The target is a DUF6506 family protein.

Target sequence: MKRKVAFMFINGDLKEAQRAVMKTGEKGELILIGVGSYEQAVEQAGKLAEEGVVSLELCGGFGVLGHGQVVKAANGAYPVGIVRFDNHPGYDGLSGDEKWMQA

Starting minibinder sequence: GMSIIELVQKLMKLLYDAYTSKSEEKFYELFREVKKHSKSKQDKLMDEKGEEFMKEALEDESGDLSLFFRILSFMLMFVLNYN

Structure prediction before any mutation:
Amino acid sequence: MKRKVAFMFINGDLKEAQRAVMKTGEKGELILIGVGSYEQAVEQAGKLAEEGVVSLELCGGFGVLGHGQVVKAANGAYPVGIVRFDNHPGYDGLSGDEKWMQA
Amino acid sequence: GMSIIELVQKLMKLLYDAYTSKSEEKFYELFREVKKHSKSKQDKLMDEKGEEFMKEALEDESGDLSLFFRILSFMLMFVLNYN
Repeated sequence: MKRKVAFMFINGDLKEAQRAVMKTGEKGELILIGVGSYEQAVEQAGKLAEEGVVSLELCGGFGVLGHGQVVKAANGAYPVGIVRFDNHPGYDGLSGDEKWMQA
Repeated sequence: GMSIIELVQKLMKLLYDAYTSKSEEKFYELFREVKKHSKSKQDKLMDEKGEEFMKEALEDESGDLSLFFRILSFMLMFVLNYN
């Protein structure tokens, strides 16, 4: 059985979620997931529960609240890690929450 | 042009290959590729932190992907989600 790990990044140019898969060694897979919004991230996190992933890692573009939403969507099926920047240099020092959450 | 998912997949594959082979040459190939696609003018930060990450990766014997994902997220900071 293949060991599946997912990595998710966020970019506002994406109109819909996109995926690619990379082999990681003899029995491993890394599922790359691109989303354009926290809503799409939550949807993908829910789908990952049915796919048997051992973990999901979020890129530094997600803020604290975005991480929390994804953790909630995973619903205990797998751990959700994150490389987190409190202030993202690509967002002029704003957090991912300020970038991706609507007022 | 290359789609965003294709670009990230390319960088991820380059990083994975450099990481698993413990090759300085492949890390420098990766850094050149990141600079080619960078939307940031922070070349000095990229060079300095990239060197630090490479040194950590060459010494990493953990057997997990924690550092790998940290490096990947660092690289994506330069090529994605820029104002």

Every structure and every verdict on binding in this document came from computation, not from experimental measurement.

The first design changed Ser73 to Leu, in the binder's fourth helix, and was predicted to diminish binding greatly. The small serine had only grazed the target's Phe7, Leu58, Cys59, Gly60 and Val83. Leucine settled against Cys59 and Val83, but the binder's Met77 lost the target's His88. The site probably had too little room for a larger side chain. The starting design remained the running best.

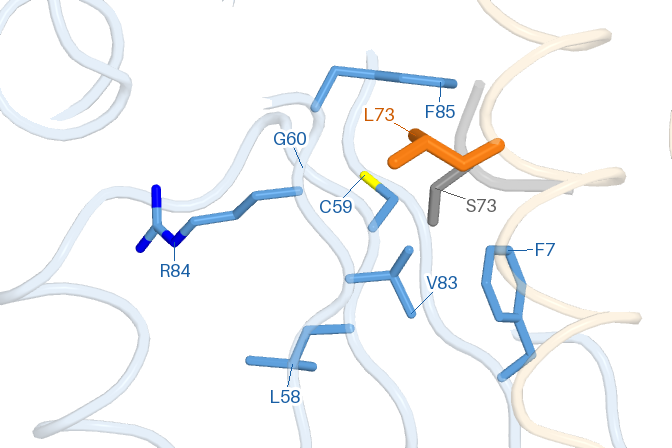
Ser73 to Leu near the target's Phe7, Cys59, Gly60 and Val83, with the old side chain in gray, the new one in orange and target residues in blue. Only one of the repeated predictions is pictured each time, with dashes for its possible hydrogen bonds; only those that persist from model to model count as bonds in the text.

Met12 to Val, in the binder's first helix, was predicted to be harmless. Methionine had lain against the target's Met22, Leu30 and Leu32, and the shorter valine reached only Met22 and Leu32. It was still hydrophobic, which may have been enough for this nonpolar patch. With no advantage, the mutation was not kept.

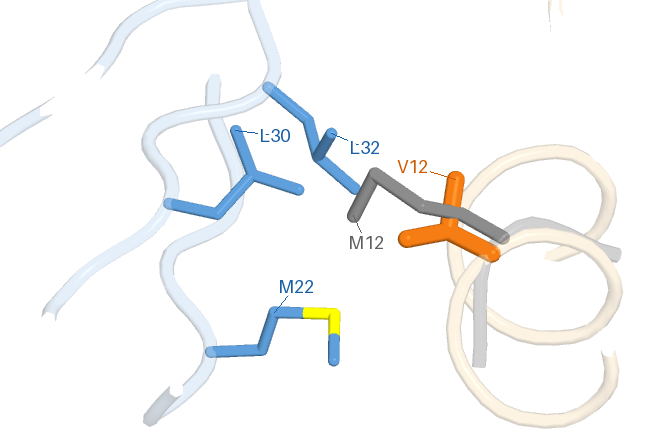
Met12 to Val beside the target's Met22, Leu30 and Leu32.

Combining Phe69 to Arg with Asn83 to Tyr gave a large predicted loss. In the fourth helix, Phe69 had covered the target's Val5, Phe7, Leu30 and Glu57. Arginine formed a salt bridge with Glu57 and still touched Phe7, but gave up the two aliphatic residues. At the binder's C-terminus, Tyr83 lacked the asparagine's hydrogen bond to the target's Asp92. Either change could have been costly, and both were discarded.

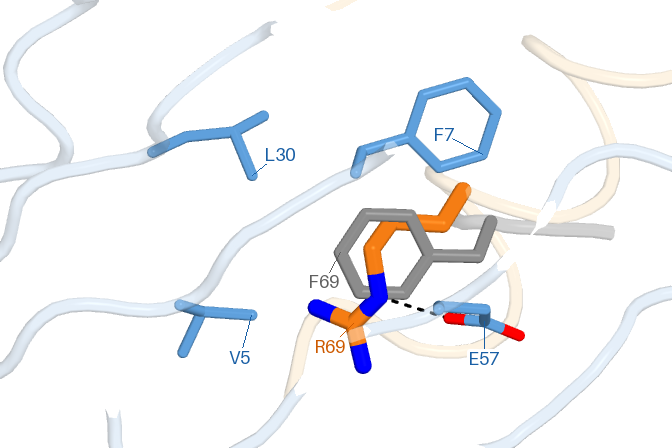
Phe69 to Arg among the target's Val5, Phe7, Leu30 and Glu57.

A design with Ile4 to Asn and Asn83 to Arg was expected to be a weaker binder. Near the start of the first helix, Ile4 had rested on the target's Phe9, Asn11 and Asp13, whereas asparagine offered just a hydrogen bond to Asn11. Arg83 found no lasting partner, although its charge might have suited the target's Asp92. Lost packing and the lost terminal hydrogen bond were both plausible causes, and the running best stood.

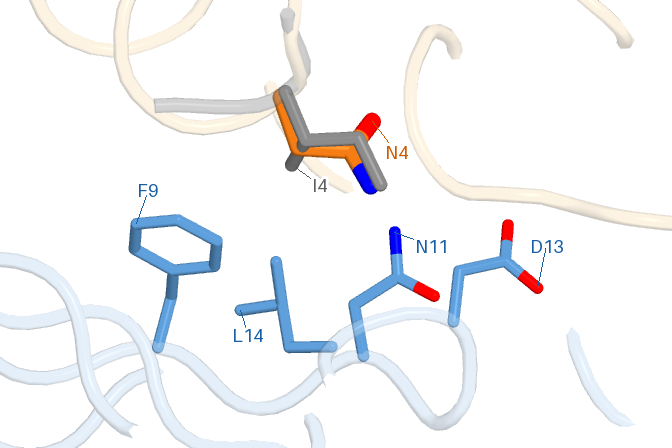
Ile4 to Asn near the target's Phe9, Asn11 and Asp13.

With Ile5 to Arg and Phe69 to Leu, the modelled interaction got weaker. Ile5, in the first helix, had touched the target's Phe9, Gln18, Arg19 and Leu32, and arginine retained only Gln18. Leu69 preserved most of the phenylalanine's contacts but missed the target's Val5. Both mutations thinned the hydrophobic packing, so neither could be blamed alone, and neither was kept.

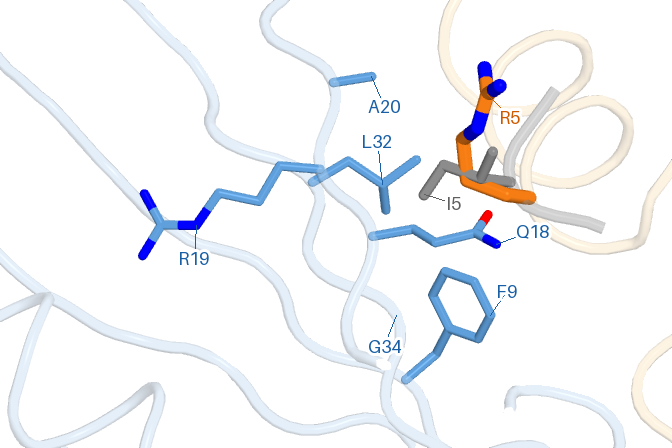
Ile5 to Arg near the target's Phe9, Gln18, Arg19 and Leu32.

Phe69 to Asn together with Arg70 to Val was predicted to be harmful. The small, polar Asn69 touched only the target's Glu57, letting go of Val5, Phe7 and Leu30. Next to it, Val70 leaned on the target's Val83 as arginine had. The contacts therefore pointed to position 69, though the mutations were not tested separately. The design was dropped.

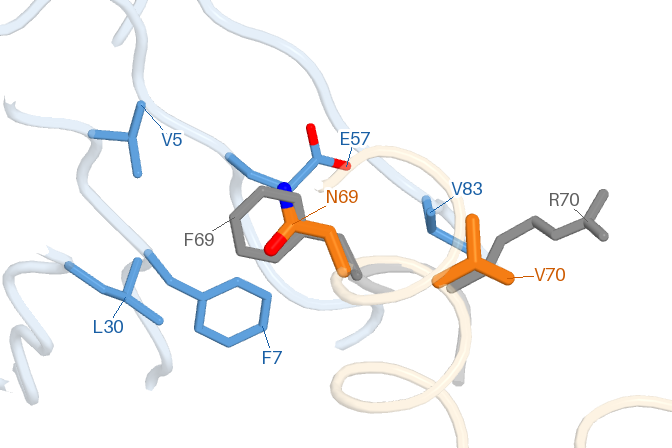
Phe69 to Asn and Arg70 to Val, with the target's Val5, Phe7, Leu30, Glu57 and Val83.

Pairing Ile4 to Arg with Phe69 to Trp was predicted to diminish binding. Arg4 gained a salt bridge to the target's Asp13 and touched Asn11 and Leu14, but left the ring of Phe9. Trp69 reached the same target residues as phenylalanine, while the neighbouring binder residue Phe68 lost the target's Leu30. The larger ring may have crowded its neighbour, or the salt bridge may have been a poor trade for nonpolar packing. The starting design was still the running best.

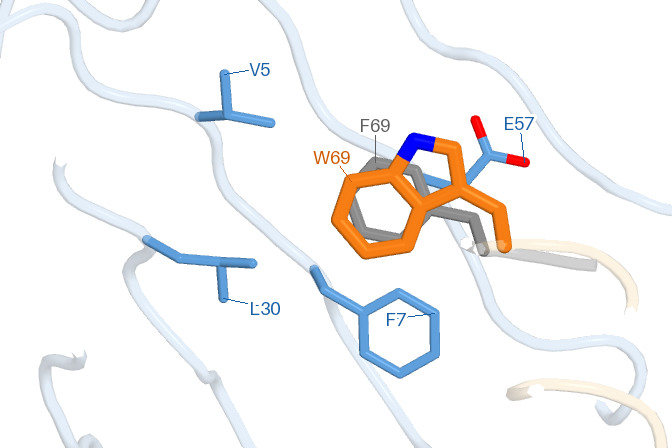
Phe69 to Trp among the target's Val5, Phe7, Leu30 and Glu57.

Leu65 to Glu and Asn81 to Tyr, at opposite ends of the fourth helix, brought a predicted gain. Leu65 had made no stable contact, whereas glutamate formed a salt bridge with the target's Arg3. Asn81 had hydrogen bonded to the target's Asn11, Tyr91 and Ile10 backbone. Tyrosine kept only the backbone bond, but its broad ring lay against Ile10, Cys59, Gly61, His88 and Tyr91. The charge pair and the more fully occupied pocket could each have helped. This design became the running best, carrying both mutations forward.

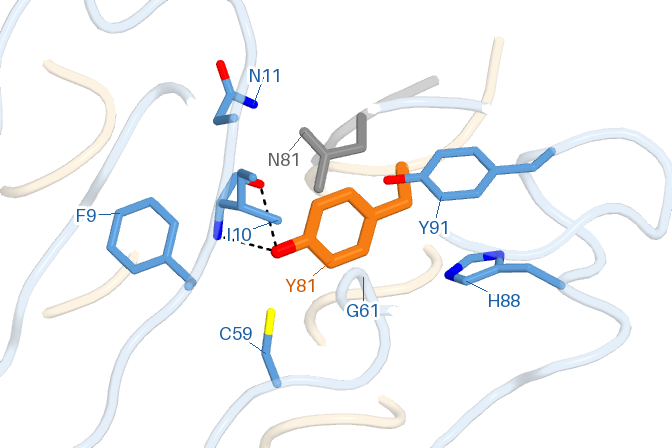
Asn81 to Tyr among the target's Ile10, Asn11, Cys59, Gly61, His88 and Tyr91.

Changing Tyr16 to Ser and Glu65 to Asn was expected to make a much weaker binder. Tyr16, in the first helix, had covered the target's Met22 and Thr24, and serine seemed too short to reach either. The neutral Asn65 could not maintain the salt bridge to the target's Arg3. Both positions lost their hold at once, leaving their shares of the loss unclear. The design was set aside.

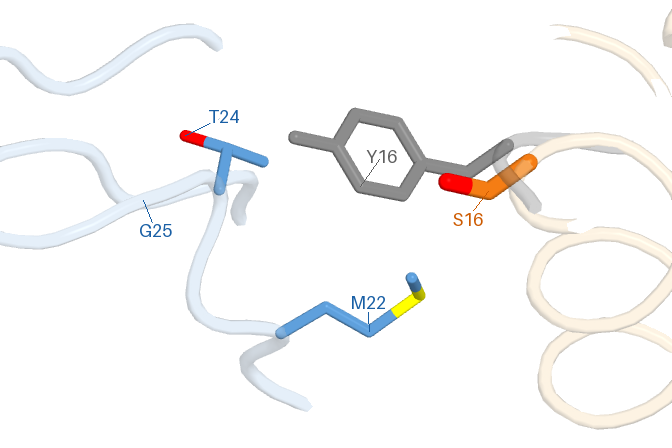
Tyr16 to Ser near the target's Met22, Thr24 and Gly25.

The modelled interaction got far weaker with Phe69 to Arg and Ser73 to Trp. Arg69 again paired with the target's Glu57 at the expense of Val5 and Leu30. Trp73 pressed against the target's Phe7, Glu57, Leu58, Cys59 and Val83 and hydrogen bonded to Glu57. Meanwhile, the binder's Arg70 and Met77 lost the target's Val83 and Phe85, respectively. As with leucine, bulk at position 73 may have displaced nearby residues, though Arg69 was also suspect. Neither mutation was retained.

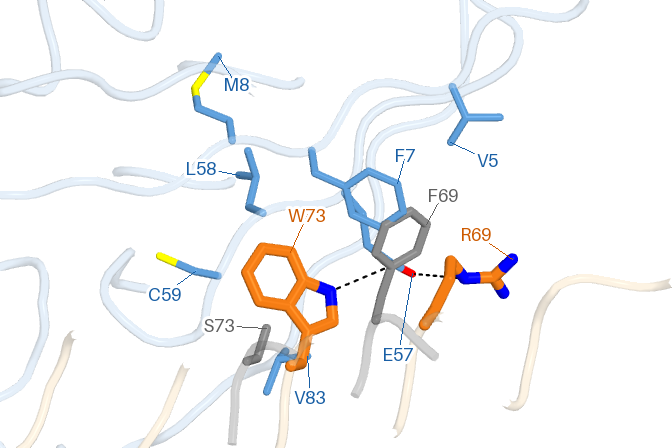
Ser73 to Trp and Phe69 to Arg, with the target's Val5, Phe7, Glu57, Leu58, Cys59 and Val83.

Phe69 to Val combined with Tyr81 to Ser was predicted to be very harmful. Val69 touched the target's Phe7 and Glu57 but fell short of Val5 and Leu30. Ser81 kept none of the tyrosine's interactions, including the bond to the target's Ile10 backbone. Replacing two rings with small side chains presumably left both sites underfilled. The running best was unchanged.

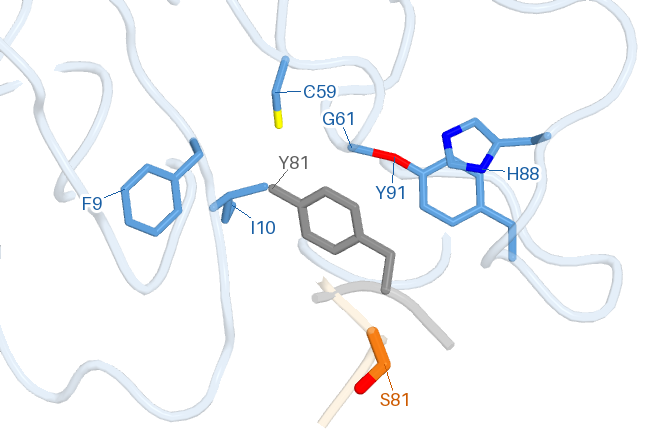
Tyr81 to Ser near the target's Ile10, Cys59, Gly61, His88 and Tyr91.

On its own, Phe69 to Lys produced a large predicted loss. Lysine touched the target's Glu57 without forming a salt bridge and abandoned Val5, Phe7 and Leu30. This single mutation suggested that the site needed hydrophobic cover more than a positive charge, despite the nearby acid. Phenylalanine stayed.

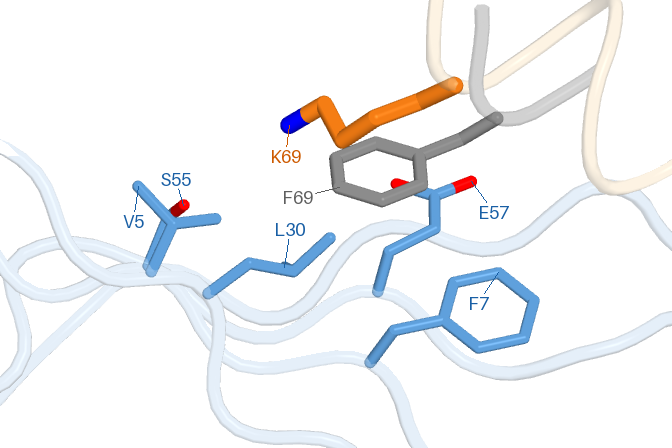
Phe69 to Lys near the target's Val5, Phe7, Leu30 and Glu57.

Gln9 to Phe, in the first helix, was predicted to boost binding. Glutamine had touched only the target's Ala20, while the new ring spread across Ala20, Val21, Met22 and Leu32. It probably buried nonpolar strand surface that the polar side chain had left open, outweighing a lost contact between the binder's Met77 and the target's His88. This design became the running best.

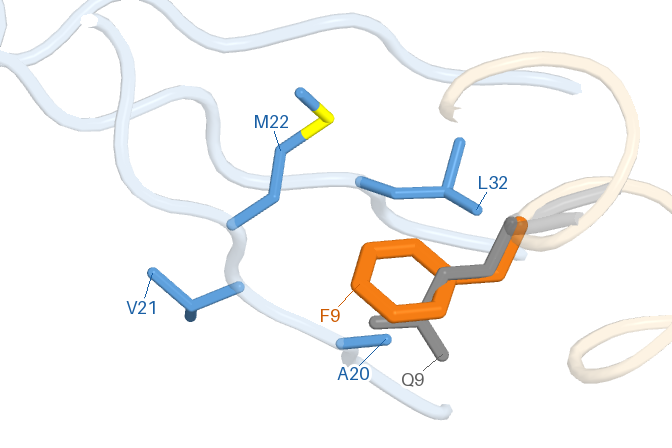
Gln9 to Phe against the target's Ala20, Val21, Met22 and Leu32.

A design carrying Ile5 to Pro and Tyr82 to Phe was expected to be a far weaker binder. Proline kept the target's Phe9 and gained Leu14 but lost Gln18 and Leu32, and the binder's Ile4 slipped off the target's Phe9. In the binder's tail, Phe82 lay on the target's Pro89 and Gly90 just as tyrosine had. Proline, which can distort a helix, was the likelier cause, though it was not tried alone. Both mutations were discarded.

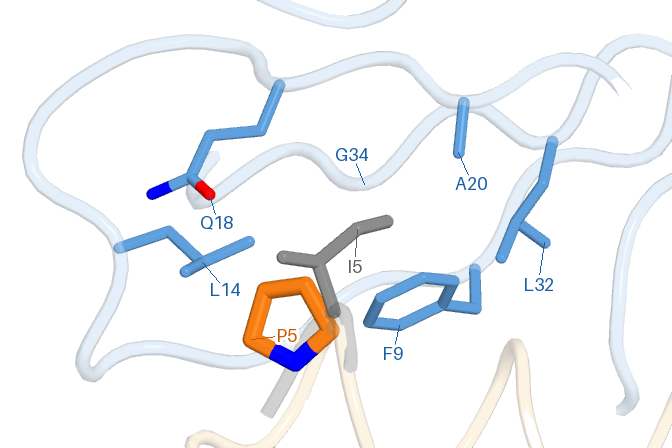
Ile5 to Pro near the target's Phe9, Leu14, Gln18 and Leu32.

Met77 to Arg with Tyr82 to Glu left the modelled interaction about the same. In the fourth helix, Arg77 kept methionine's contact with the target's Phe85 and added Pro89, perhaps using the long nonpolar part of its side chain. Glu82 merely brushed the target's Pro89 and Gly90. Either both positions tolerated charge or the effects cancelled, and the design was not adopted.

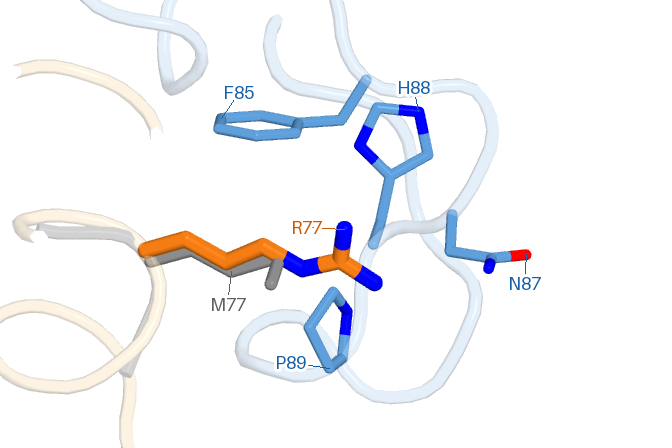
Met77 to Arg beside the target's Phe85, His88 and Pro89.

Leu45 to Phe and Arg70 to Lys were together predicted to be harmless. Position 45, in the binder's third helix, had no steady contact with the target in either form. Lys70 kept the positive charge but only skimmed the target's Val83, suggesting that the arginine's contact there mattered little. The running best held its place.

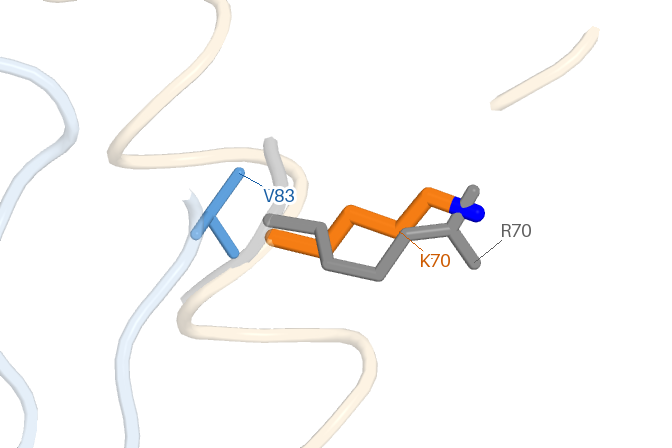
Arg70 to Lys near the target's Val83.

Gln42 to Lys made no appreciable difference to predicted binding. Neither side chain engaged the target from this binder loop, so the added charge had no evident partner. The design was not taken forward.

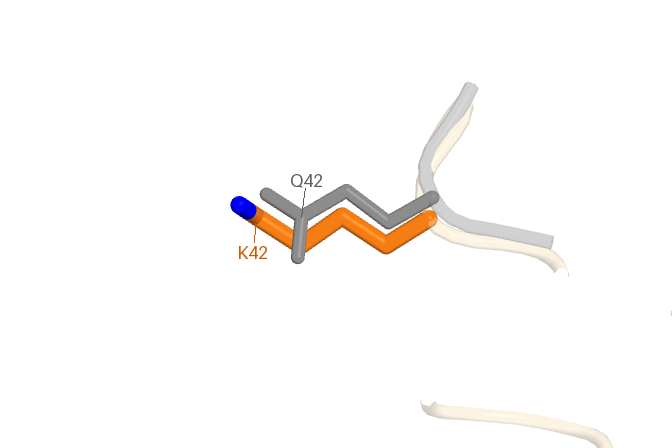
Gln42 to Lys, with no target residue close enough to be drawn.

Gly1 to Ser together with Gln42 to Lys was predicted to be helpful. Neither the binder's N-terminal residue nor position 42 made a lasting contact with the target, although the binder's Ser73 now rested against the target's Phe85. Since Lys42 alone had been neutral, the gain appeared to need Ser1, by itself or in combination, but the contacts did not explain why. This design became the running best.

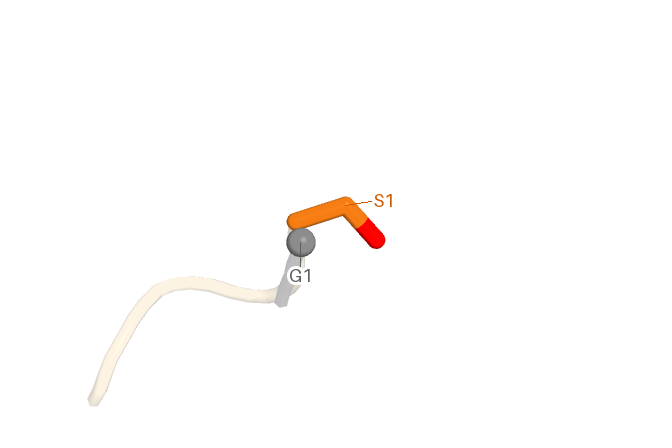
Gly1 to Ser, with no target residue near enough to be shown.

That design was the best overall, combining Gly1 to Ser, Gln9 to Phe, Gln42 to Lys, Leu65 to Glu and Asn81 to Tyr. It was expected to be a much stronger binder than the starting design, and its interface was modelled with confidence.

Final minibinder sequence: SMSIIELVFKLMKLLYDAYTSKSEEKFYELFREVKKHSKSKKDKLMDEKGEEFMKEALEDESGDESLFFRILSFMLMFVLYYN

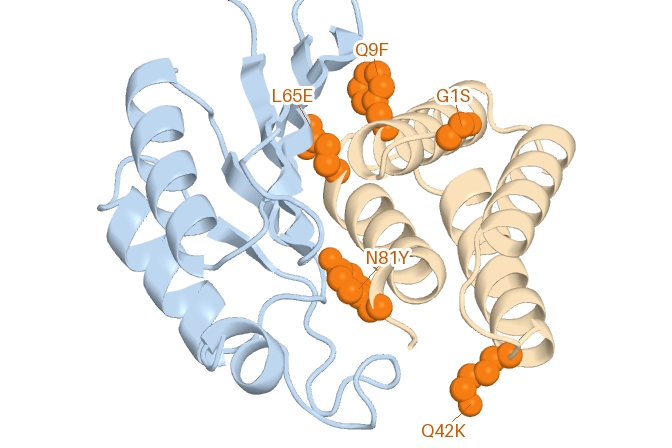
The whole final complex, with the target in pale blue, the binder in pale orange and the side chains that differ from the start as orange spheres.

For this target, the predictions favored hydrophobic cover of its strands by the binder's first and fourth helices. In the first helix, that meant nonpolar side chains at binder positions 4, 5, 8 and 12 over the target's Phe9, Met22, Leu30 and Leu32, with either methionine or valine at 12. It also meant aromatic rings at binder positions 9 and 16, along the target's Ala20 to Thr24.

In the fourth helix, the predictions favored Phe69 over the target's Val5, Phe7 and Leu30, with Phe68, Leu72 and Leu76 extending the cover. They also favored a small residue at 73 and the pairing of Tyr81, in the pocket by the target's Ile10 and Tyr91, with Glu65 opposite the target's Arg3. The binder's Asn83 supplied a hydrogen bond to the target's Asp92, while positions 70, 77 and 82 appeared more forgiving.

The changes to avoid were charge at binder position 69 and bulk at 73. Polar residues at 4 or 5, proline at 5, serine at 16 or 81 and other replacements at 69 were also disfavored, though tested only alongside other mutations. Salt bridges featured in a predicted gain when they were added to the existing packing, and in predicted losses when they replaced it.